User: The target is the bacterial HTH-type transcriptional regulator CueR: MNISEVAKVTDLSVKTIRYYEEIGLVTPHRSSNGYRSFDKRETHKLQFLASARALGFSIENCRSLLALWVDRSRASADVKQIAQDHLTEIEEKIISLRDMQMTLQNLVRACAGDARPDCPILQGLSK

The starting design is an 82-residue minibinder: GLPKKIEMLILAKELYEKMKEAAKEESGEFGEFLVRDYKEFYEDLVKAIREGDEEAIREVLEWFGEPQFKEEIEAILNVLNQ

Predicted complex (target, then binder):
């Protein structure tokens, strides 16, 4: 597949695929004209990367997961540890988002939503 | 000829300005990569145009492969094909 075809099947942009090549996550072949050519192996790596990025894994976690996926001799405990650390990060973000939600809900509840000059939302943001 | 090269250089500059604006929408290491990637593309294209190397011009434009700049790329190819 050329880079445009693989971008369509992976739902990745062409520039994202060039970036993954730059940082060594994929290694397409080059045709005689210098065009990138992705075989099934490199296409599957891109599909794997697209899925992992959709779950919020960092580029470095993607590098580790991809290495473990390619090298089937590695212990599943390493994959579990990466996923557990990421779950912890997700849980921390959920708590932070819930704190933001509660803070804003309280400010909105306190605001009359009229032309008064003393808006609790603006006062809460200004402190 | 010289008018043809000048027209392609103008279009190449216009394309590069749009690429720079698009790169500003990205942040972090990816954004820094795009700034470098787009600059290299532009420098290679300008070099190929100045040398009058028609095959190199086509190769640079095809290697880039960005559908969001398809109209700008086709404009340069149209001048080249005149």
């Amino acid at each position: 597949m050329n880079i445009s075809e693989v971008a369509k099947v992976t739902d990745l942009s062409v520039k994202t695929i060039r970036y993954y090549e730059e940082i060594g996550l994929v290694t397409p072949h080059r045709s005689s004209n210098g065009y990138r050519s992705f075989d099934k192996r490199e296409t599957h790596k891109l599909q794997f990367l697209a899925s992992a990025r959709a779950l919020g894994f960092s580029i470095e976690n993607c590098r580790s997961l991809l290495a473990l996926w390619v090298d089937r001799s590695r212990a599943s405990a390493d994959v579990k540890q990466i996923a557990q650390d990421h779950l912890t990060e997700i849980e921390e973000k959920i708590i932070s988002l819930r704190d933001m939600q509660m803070t804003l809900q309280n400010l909105v509840r306190a605001c009359a939503g009229d032309a008064r000059p003393d808006c609790p939302i603006l006062q809460g943001l200004s402190k | 000829g010289l008018p043809k090269k000048i027209e392609m250089l103008i279009l190449a500059k216009e394309l590069y300005e749009k690429m720079k604006e698009a790169a500003k929408e990205e942040s972090g290491e990816f954004g820094e990569f795009l700034v470098r990637d787009y600059k290299e593309f532009y420098e290679d294209l300008v070099k190929a145009i100045r040398e009058g190397d028609e095959e190199a011009i086509r190769e640079v434009l095809e290697w880039f492969g960005e559908p969001q700049f398809k109209e700008e790329i086709e404009a340069i190819l149209n001048v080249l094909n005149q």

Where is the site?

Model: It spans a helical surface of CueR, including K15, R18, Y19 and E22, the N-terminal residues N2 to S4, and a strand carrying G34, Y35 and R36. All structures here are computed, and every effect on binding is a judgment from a predicted interface, not a measurement.

User: What does D37Q do in the binder's second helix?

Model: The starting design has no reliable pose, so D37's partners are unknown. The mutant ranks worse. It cannot be placed reliably either, leaving no contacts to explain the drop.

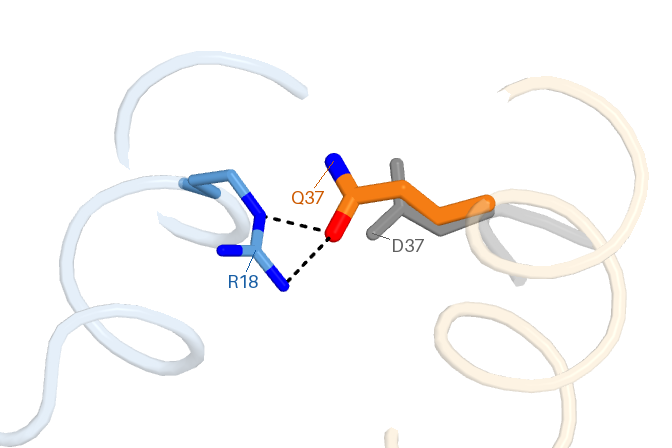
D37Q near target R18, with the old side chain gray, the new one orange and target residues blue. Throughout, dashed lines are the polar contacts of just the one model drawn; the text follows the consensus of the predictions, so the two can differ.

User: And a hydrophobic residue there, D37I?

Model: Against the same starting design, predicted affinity falls, and the pose stays uncertain. Since polar and hydrophobic replacements both lose ground, aspartate's negative charge may matter. D37 stays.

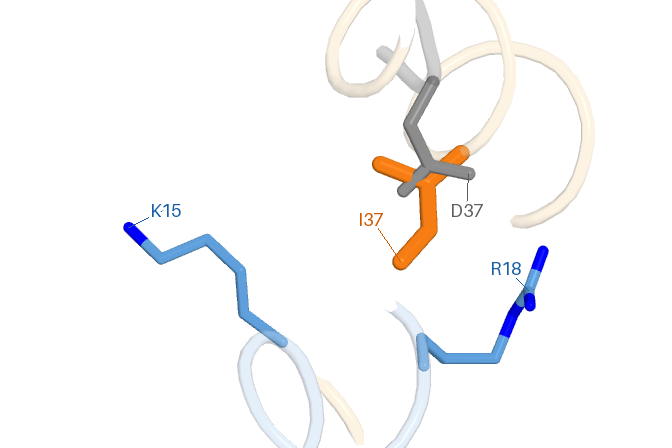
D37I with target K15 and R18.

User: What about W63H, in the third helix?

Model: W63 has no assignable contacts in the starting design. The mutant ranks about the same and is not kept. H63 is modelled against target I3 and Y35, but those contacts bring no evident advantage.

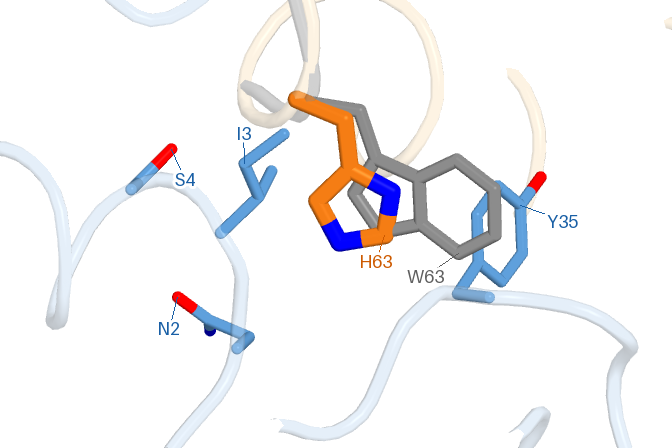
W63H near target N2, I3, S4 and Y35, with the old binder laid onto the new pose.

User: How does E59S fare, one turn earlier?

Model: E59's partners are likewise uncertain. The mutant ranks better and becomes the template, the design on which further mutations are made. S59 hydrogen-bonds to the backbone of target G34 and rests against Y35. In this setting, a short polar side chain may let the helix settle against the target's strand.

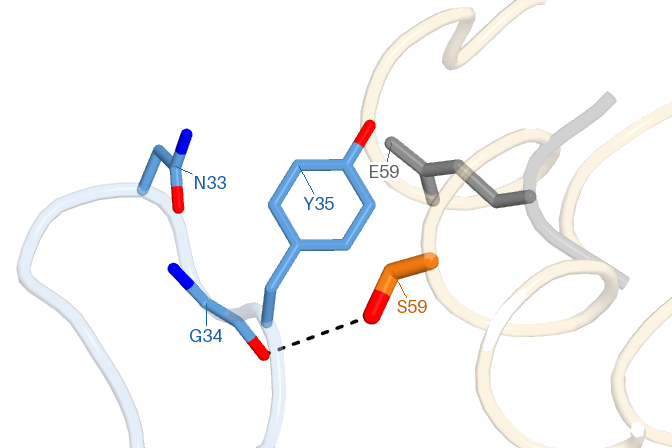
E59S beside target N33, G34 and Y35.

User: What happens with F41L?

Model: F41, in the second helix, makes no consistent contact with CueR. Predicted affinity rises sharply, and the template takes on L41. The leucine lies against target R18, while binder E26 gains a salt bridge to target K15 and binder E66 reaches V14, though some other contacts are lost. Removing the bulky ring plausibly lets the whole binding face seat better.

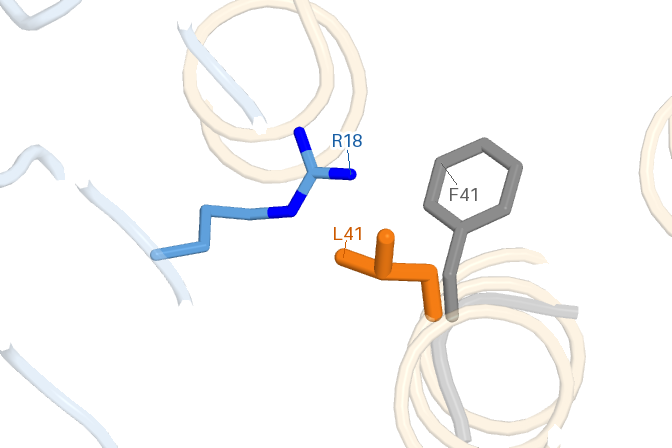
F41L with target R18.

User: And Y38Q, on the same helix?

Model: Y38 only grazes target K15 and R18. The mutant ranks far worse and has no dependable pose. Such light contacts hardly explain this; the ring may instead support the binder's own fold. Y38 is retained.

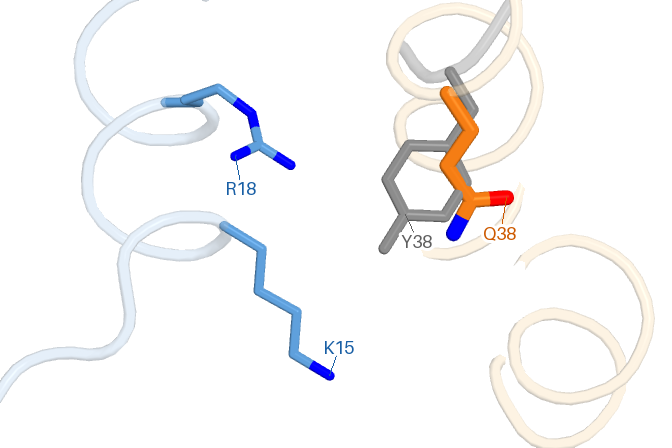
Y38Q near target K15 and R18.

User: What if S59E puts the glutamate back?

Model: S59 sits against target G34 and Y35. The reversal is predicted to be very harmful. E59 still touches Y35 but not G34, and binder W63 loses target E21 and P28. In this template, the longer side chain seems to shift the binder at the tryptophan's expense, so serine stays.

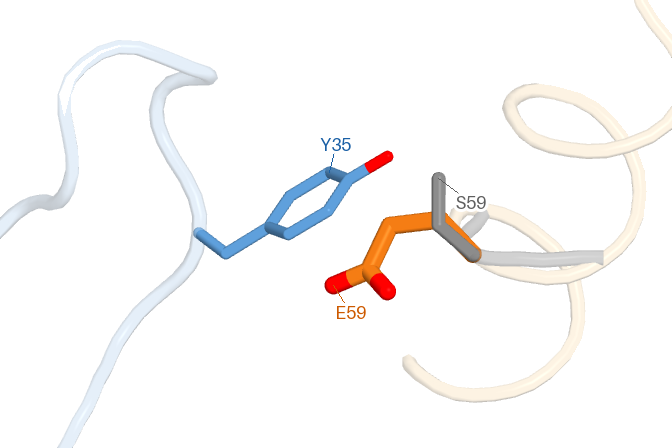
S59E beside target Y35, with the old binder laid onto the new pose.

User: How do L34Y, S59N and E62D do together?

Model: In the template, L34 touches target K15, S59 touches G34 and Y35, and E62 touches N2 and Y35. Predicted affinity falls steeply. Y34 keeps target K15, N59 hydrogen-bonds to the target's R36 backbone, and D62 bonds to target S4. However, the hydrogen bonds from binder E55 to target Y35 and from the binder's F64 backbone to target R18 disappear. The new bonds may not repay that disruption, though no single mutation can be blamed.

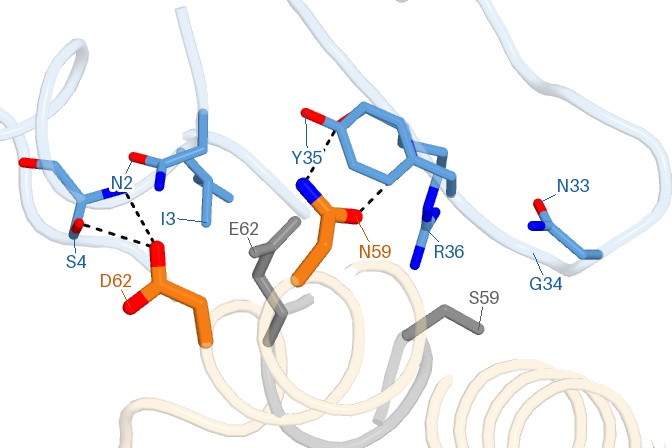
E62D and S59N with target N2 to S4 and N33 to R36.

User: What about A56Q, S59Y and W63E?

Model: A56 brushes target N33, S59 lies on G34 and Y35, and W63 nestles among target I3, R18, E21, P28, R36 and F38. This mutant ranks worse. Q56 remains peripheral, Y59 hydrogen-bonds to the strand's backbone, and E63 forms salt bridges with target R18 and R36. Charge pairing may be a poor substitute for the broad indole ring, but the mutations are not separated here.

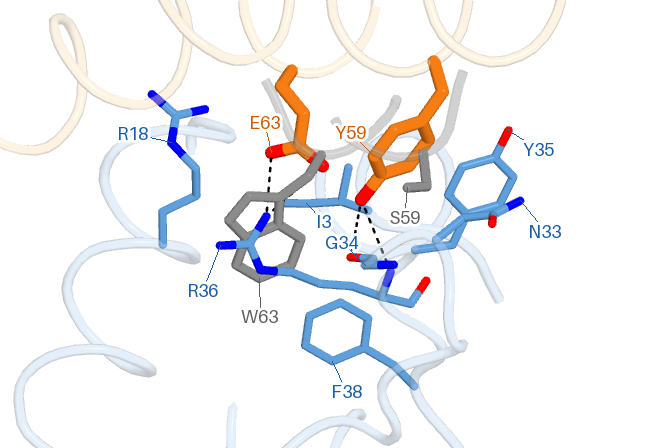
W63E and S59Y with target I3, R18, N33 to R36 and F38.

User: And V35K, S59E and F64I?

Model: V35 has no regular target partner, S59 meets target G34 and Y35, and the backbone of F64 hydrogen-bonds to target R18. The combination is predicted to be harmful, so the template stands. K35 finds no steady partner, E59 keeps only target Y35, and I64 skims V14 and R18. Binder W63 again loses target E21 and P28, as with S59E alone, which suggests the glutamate contributes.

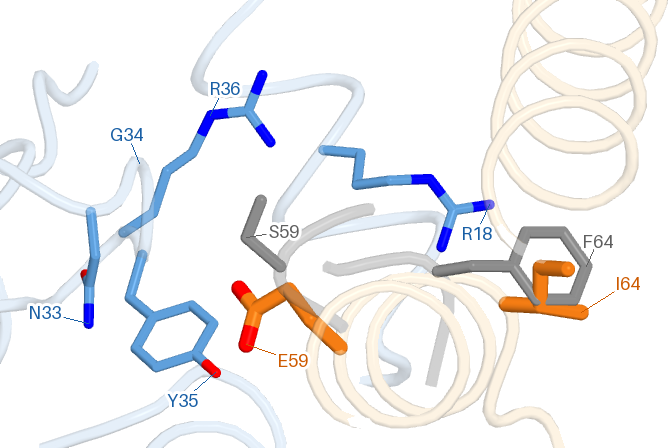
S59E and F64I near target R18 and N33 to R36.

User: What do E26D, F30L and F64I give?

Model: E26, in a loop, forms a salt bridge with target K15, F30 leans on K15 and Y19, and F64 has its backbone bond to R18. Predicted affinity rises, and all three mutations enter the template. D26 keeps the salt bridge, L30 keeps target Y19, and I64 keeps the backbone bond. New hydrogen bonds link binder E29 to target Y19 and the binder's G65 backbone to target S4. Smaller side chains of similar character may allow a closer fit, but the credit belongs to the group.

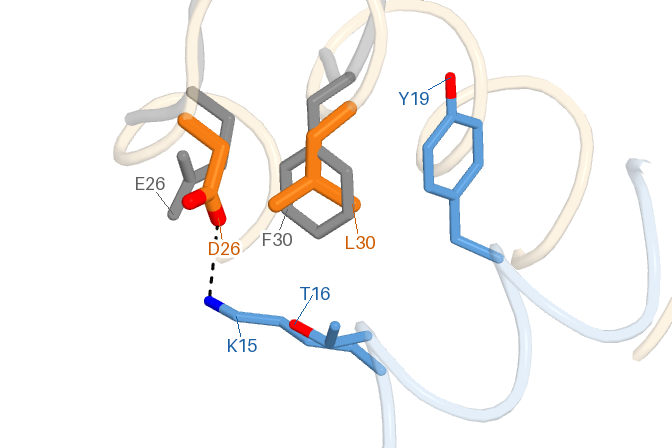
F30L and E26D with target K15, T16 and Y19.

User: What does E29P do?

Model: E29, early in the second helix, makes that hydrogen bond to target Y19. The mutation is predicted to be harmless, though it is not adopted. P29 scarcely reaches Y19, so the bond probably adds little, and proline is often tolerated near the start of a helix.

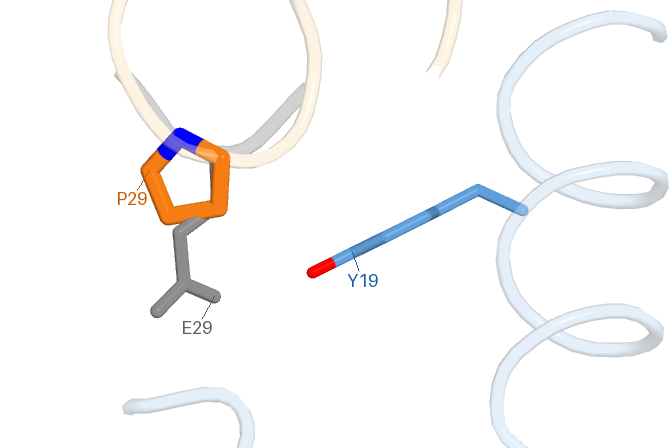
E29P beside target Y19.

User: And A56N?

Model: A56 has only a glancing contact with target N33. The ranking is essentially unchanged, and alanine stays. N56 touches N33 just as lightly, as might be expected at the rim of an interface.

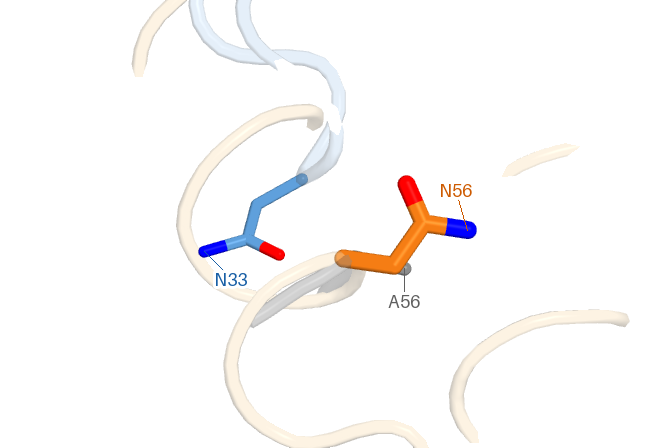
A56N beside target N33.

User: How about L41Y, E55F and S59V?

Model: L41 rests on target R18, E55 touches N33 and hydrogen-bonds to Y35, and S59 lies against G34 and Y35. The mutant ranks far worse, with no trustworthy pose. A ring at binder position 41 may undo the benefit of F41L, and phenylalanine cannot make E55's hydrogen bond, but neither effect is isolated.

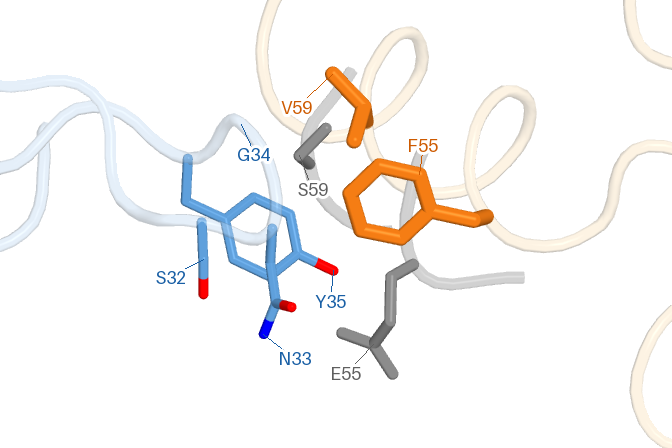
S59V and E55F with target S32, N33, G34 and Y35.

User: What comes of D26L, F33W and E66D?

Model: D26 pairs with target K15, F33 lies across R18, Y19 and E22, and E66, in a loop, touches V14 and pairs with R18. Predicted affinity falls a long way. W33 keeps the same partners, but L26 meets target K15 without a charge, and D66 only grazes V14 and K15. Losing the salt bridges is a likely cause, although the larger ring could also contribute.

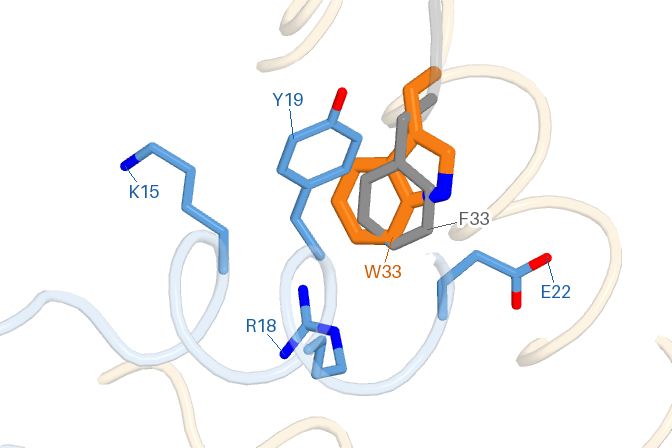
F33W with target K15, R18, Y19 and E22.

User: What does S59E do on the current template?

Model: S59 still contacts target G34 and Y35. This time predicted affinity holds about level, and serine is retained. E59 forms salt bridges with target R30 and R36 and bonds to the R36 backbone, while binder W63 keeps its partners and regains target P28. The template with D26, L30 and I64 apparently accommodates a glutamate that was costly before, so this position's preference depends on its surroundings.

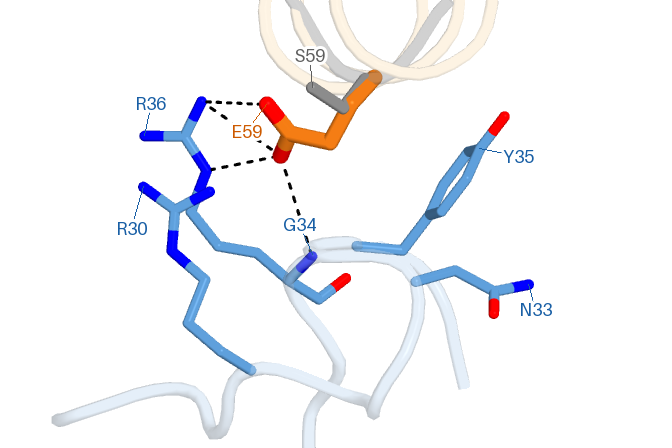
S59E with target R30 and N33 to R36.

User: And E62D by itself?

Model: E62 lies against target N2 and Y35. The mutant ranks about even and is not carried forward. D62 keeps both partners and adds a hydrogen bond to N2, suggesting that either acid fits and that an extra bond need not improve the prediction.

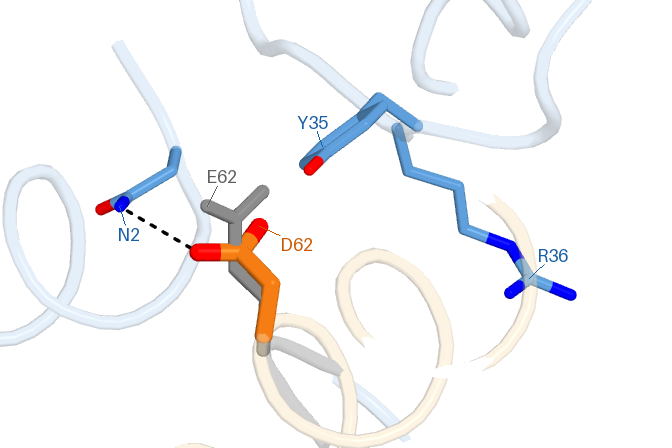
E62D near target N2, Y35 and R36.

User: What about F33I, S59N and I64D?

Model: F33 covers target R18, Y19 and E22, S59 meets G34 and Y35, and I64 bonds to R18 through its backbone. The set is predicted to be severely harmful, and no reliable pose emerges. Removing the aromatic surface or charging a hydrophobic position could each be responsible, and S59N cannot be excluded.

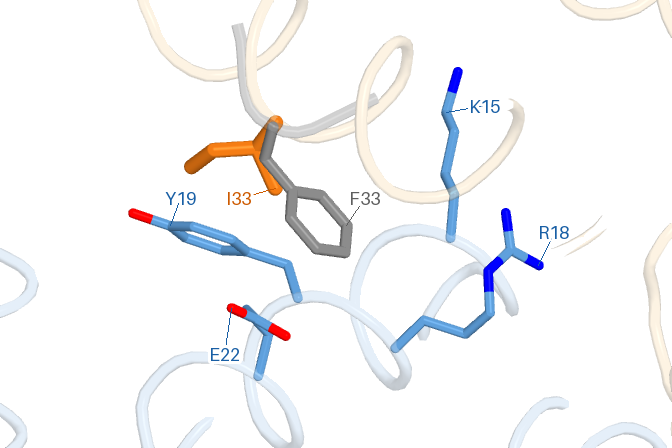
F33I near target K15, R18, Y19 and E22, with the mutant laid onto the template's pose.

User: Which design ranks best overall?

Model: The one carrying E26D, F30L, F41L, E59S and F64I ranks far better than the start and has a confidently predicted interface. Its sequence is: GLPKKIEMLILAKELYEKMKEAAKEDSGELGEFLVRDYKELYEDLVKAIREGDEEAIRSVLEWIGEPQFKEEIEAILNVLNQ

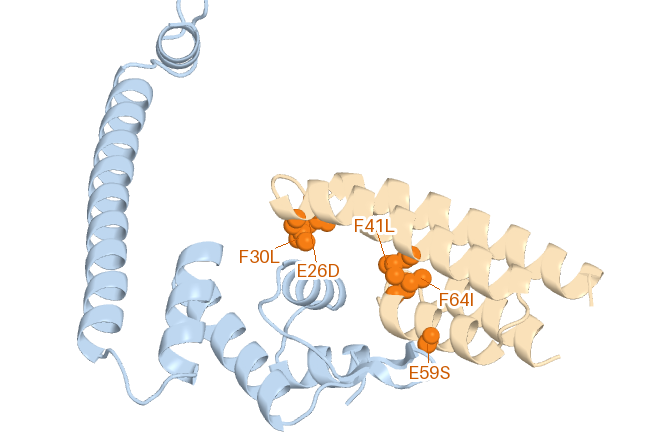
The whole final complex, with CueR pale blue, the binder pale orange and side chains that differ from the start as orange spheres.

User: So what does CueR want from a binder?

Model: The predictions favor hydrophobic packing flanked by acids. Binder W63 spreads its ring among target I3, R18, E21, R36 and F38, while binder L30, F33, L34 and L41 cover the helix bearing K15, R18, Y19 and E22. Lysine and arginine offer both a nonpolar stem and a charged tip, and the binder uses both, pairing D26 with target K15, and D37 and E66 with target R18. Along the target's strand, binder E55, S59 and E62 surround Y35. Serine suits position 59, where tolerance for glutamate depends on the template.

Binder positions 29, 56 and 62 accept the single mutations tried. The predictions disfavor neutralizing D37, replacing Y38 with glutamine, or placing an aromatic ring at 41. Less certainly, because the evidence comes from combined mutations, they also argue against giving up the loop salt bridges, replacing F33, or putting an acid at 63 or 64.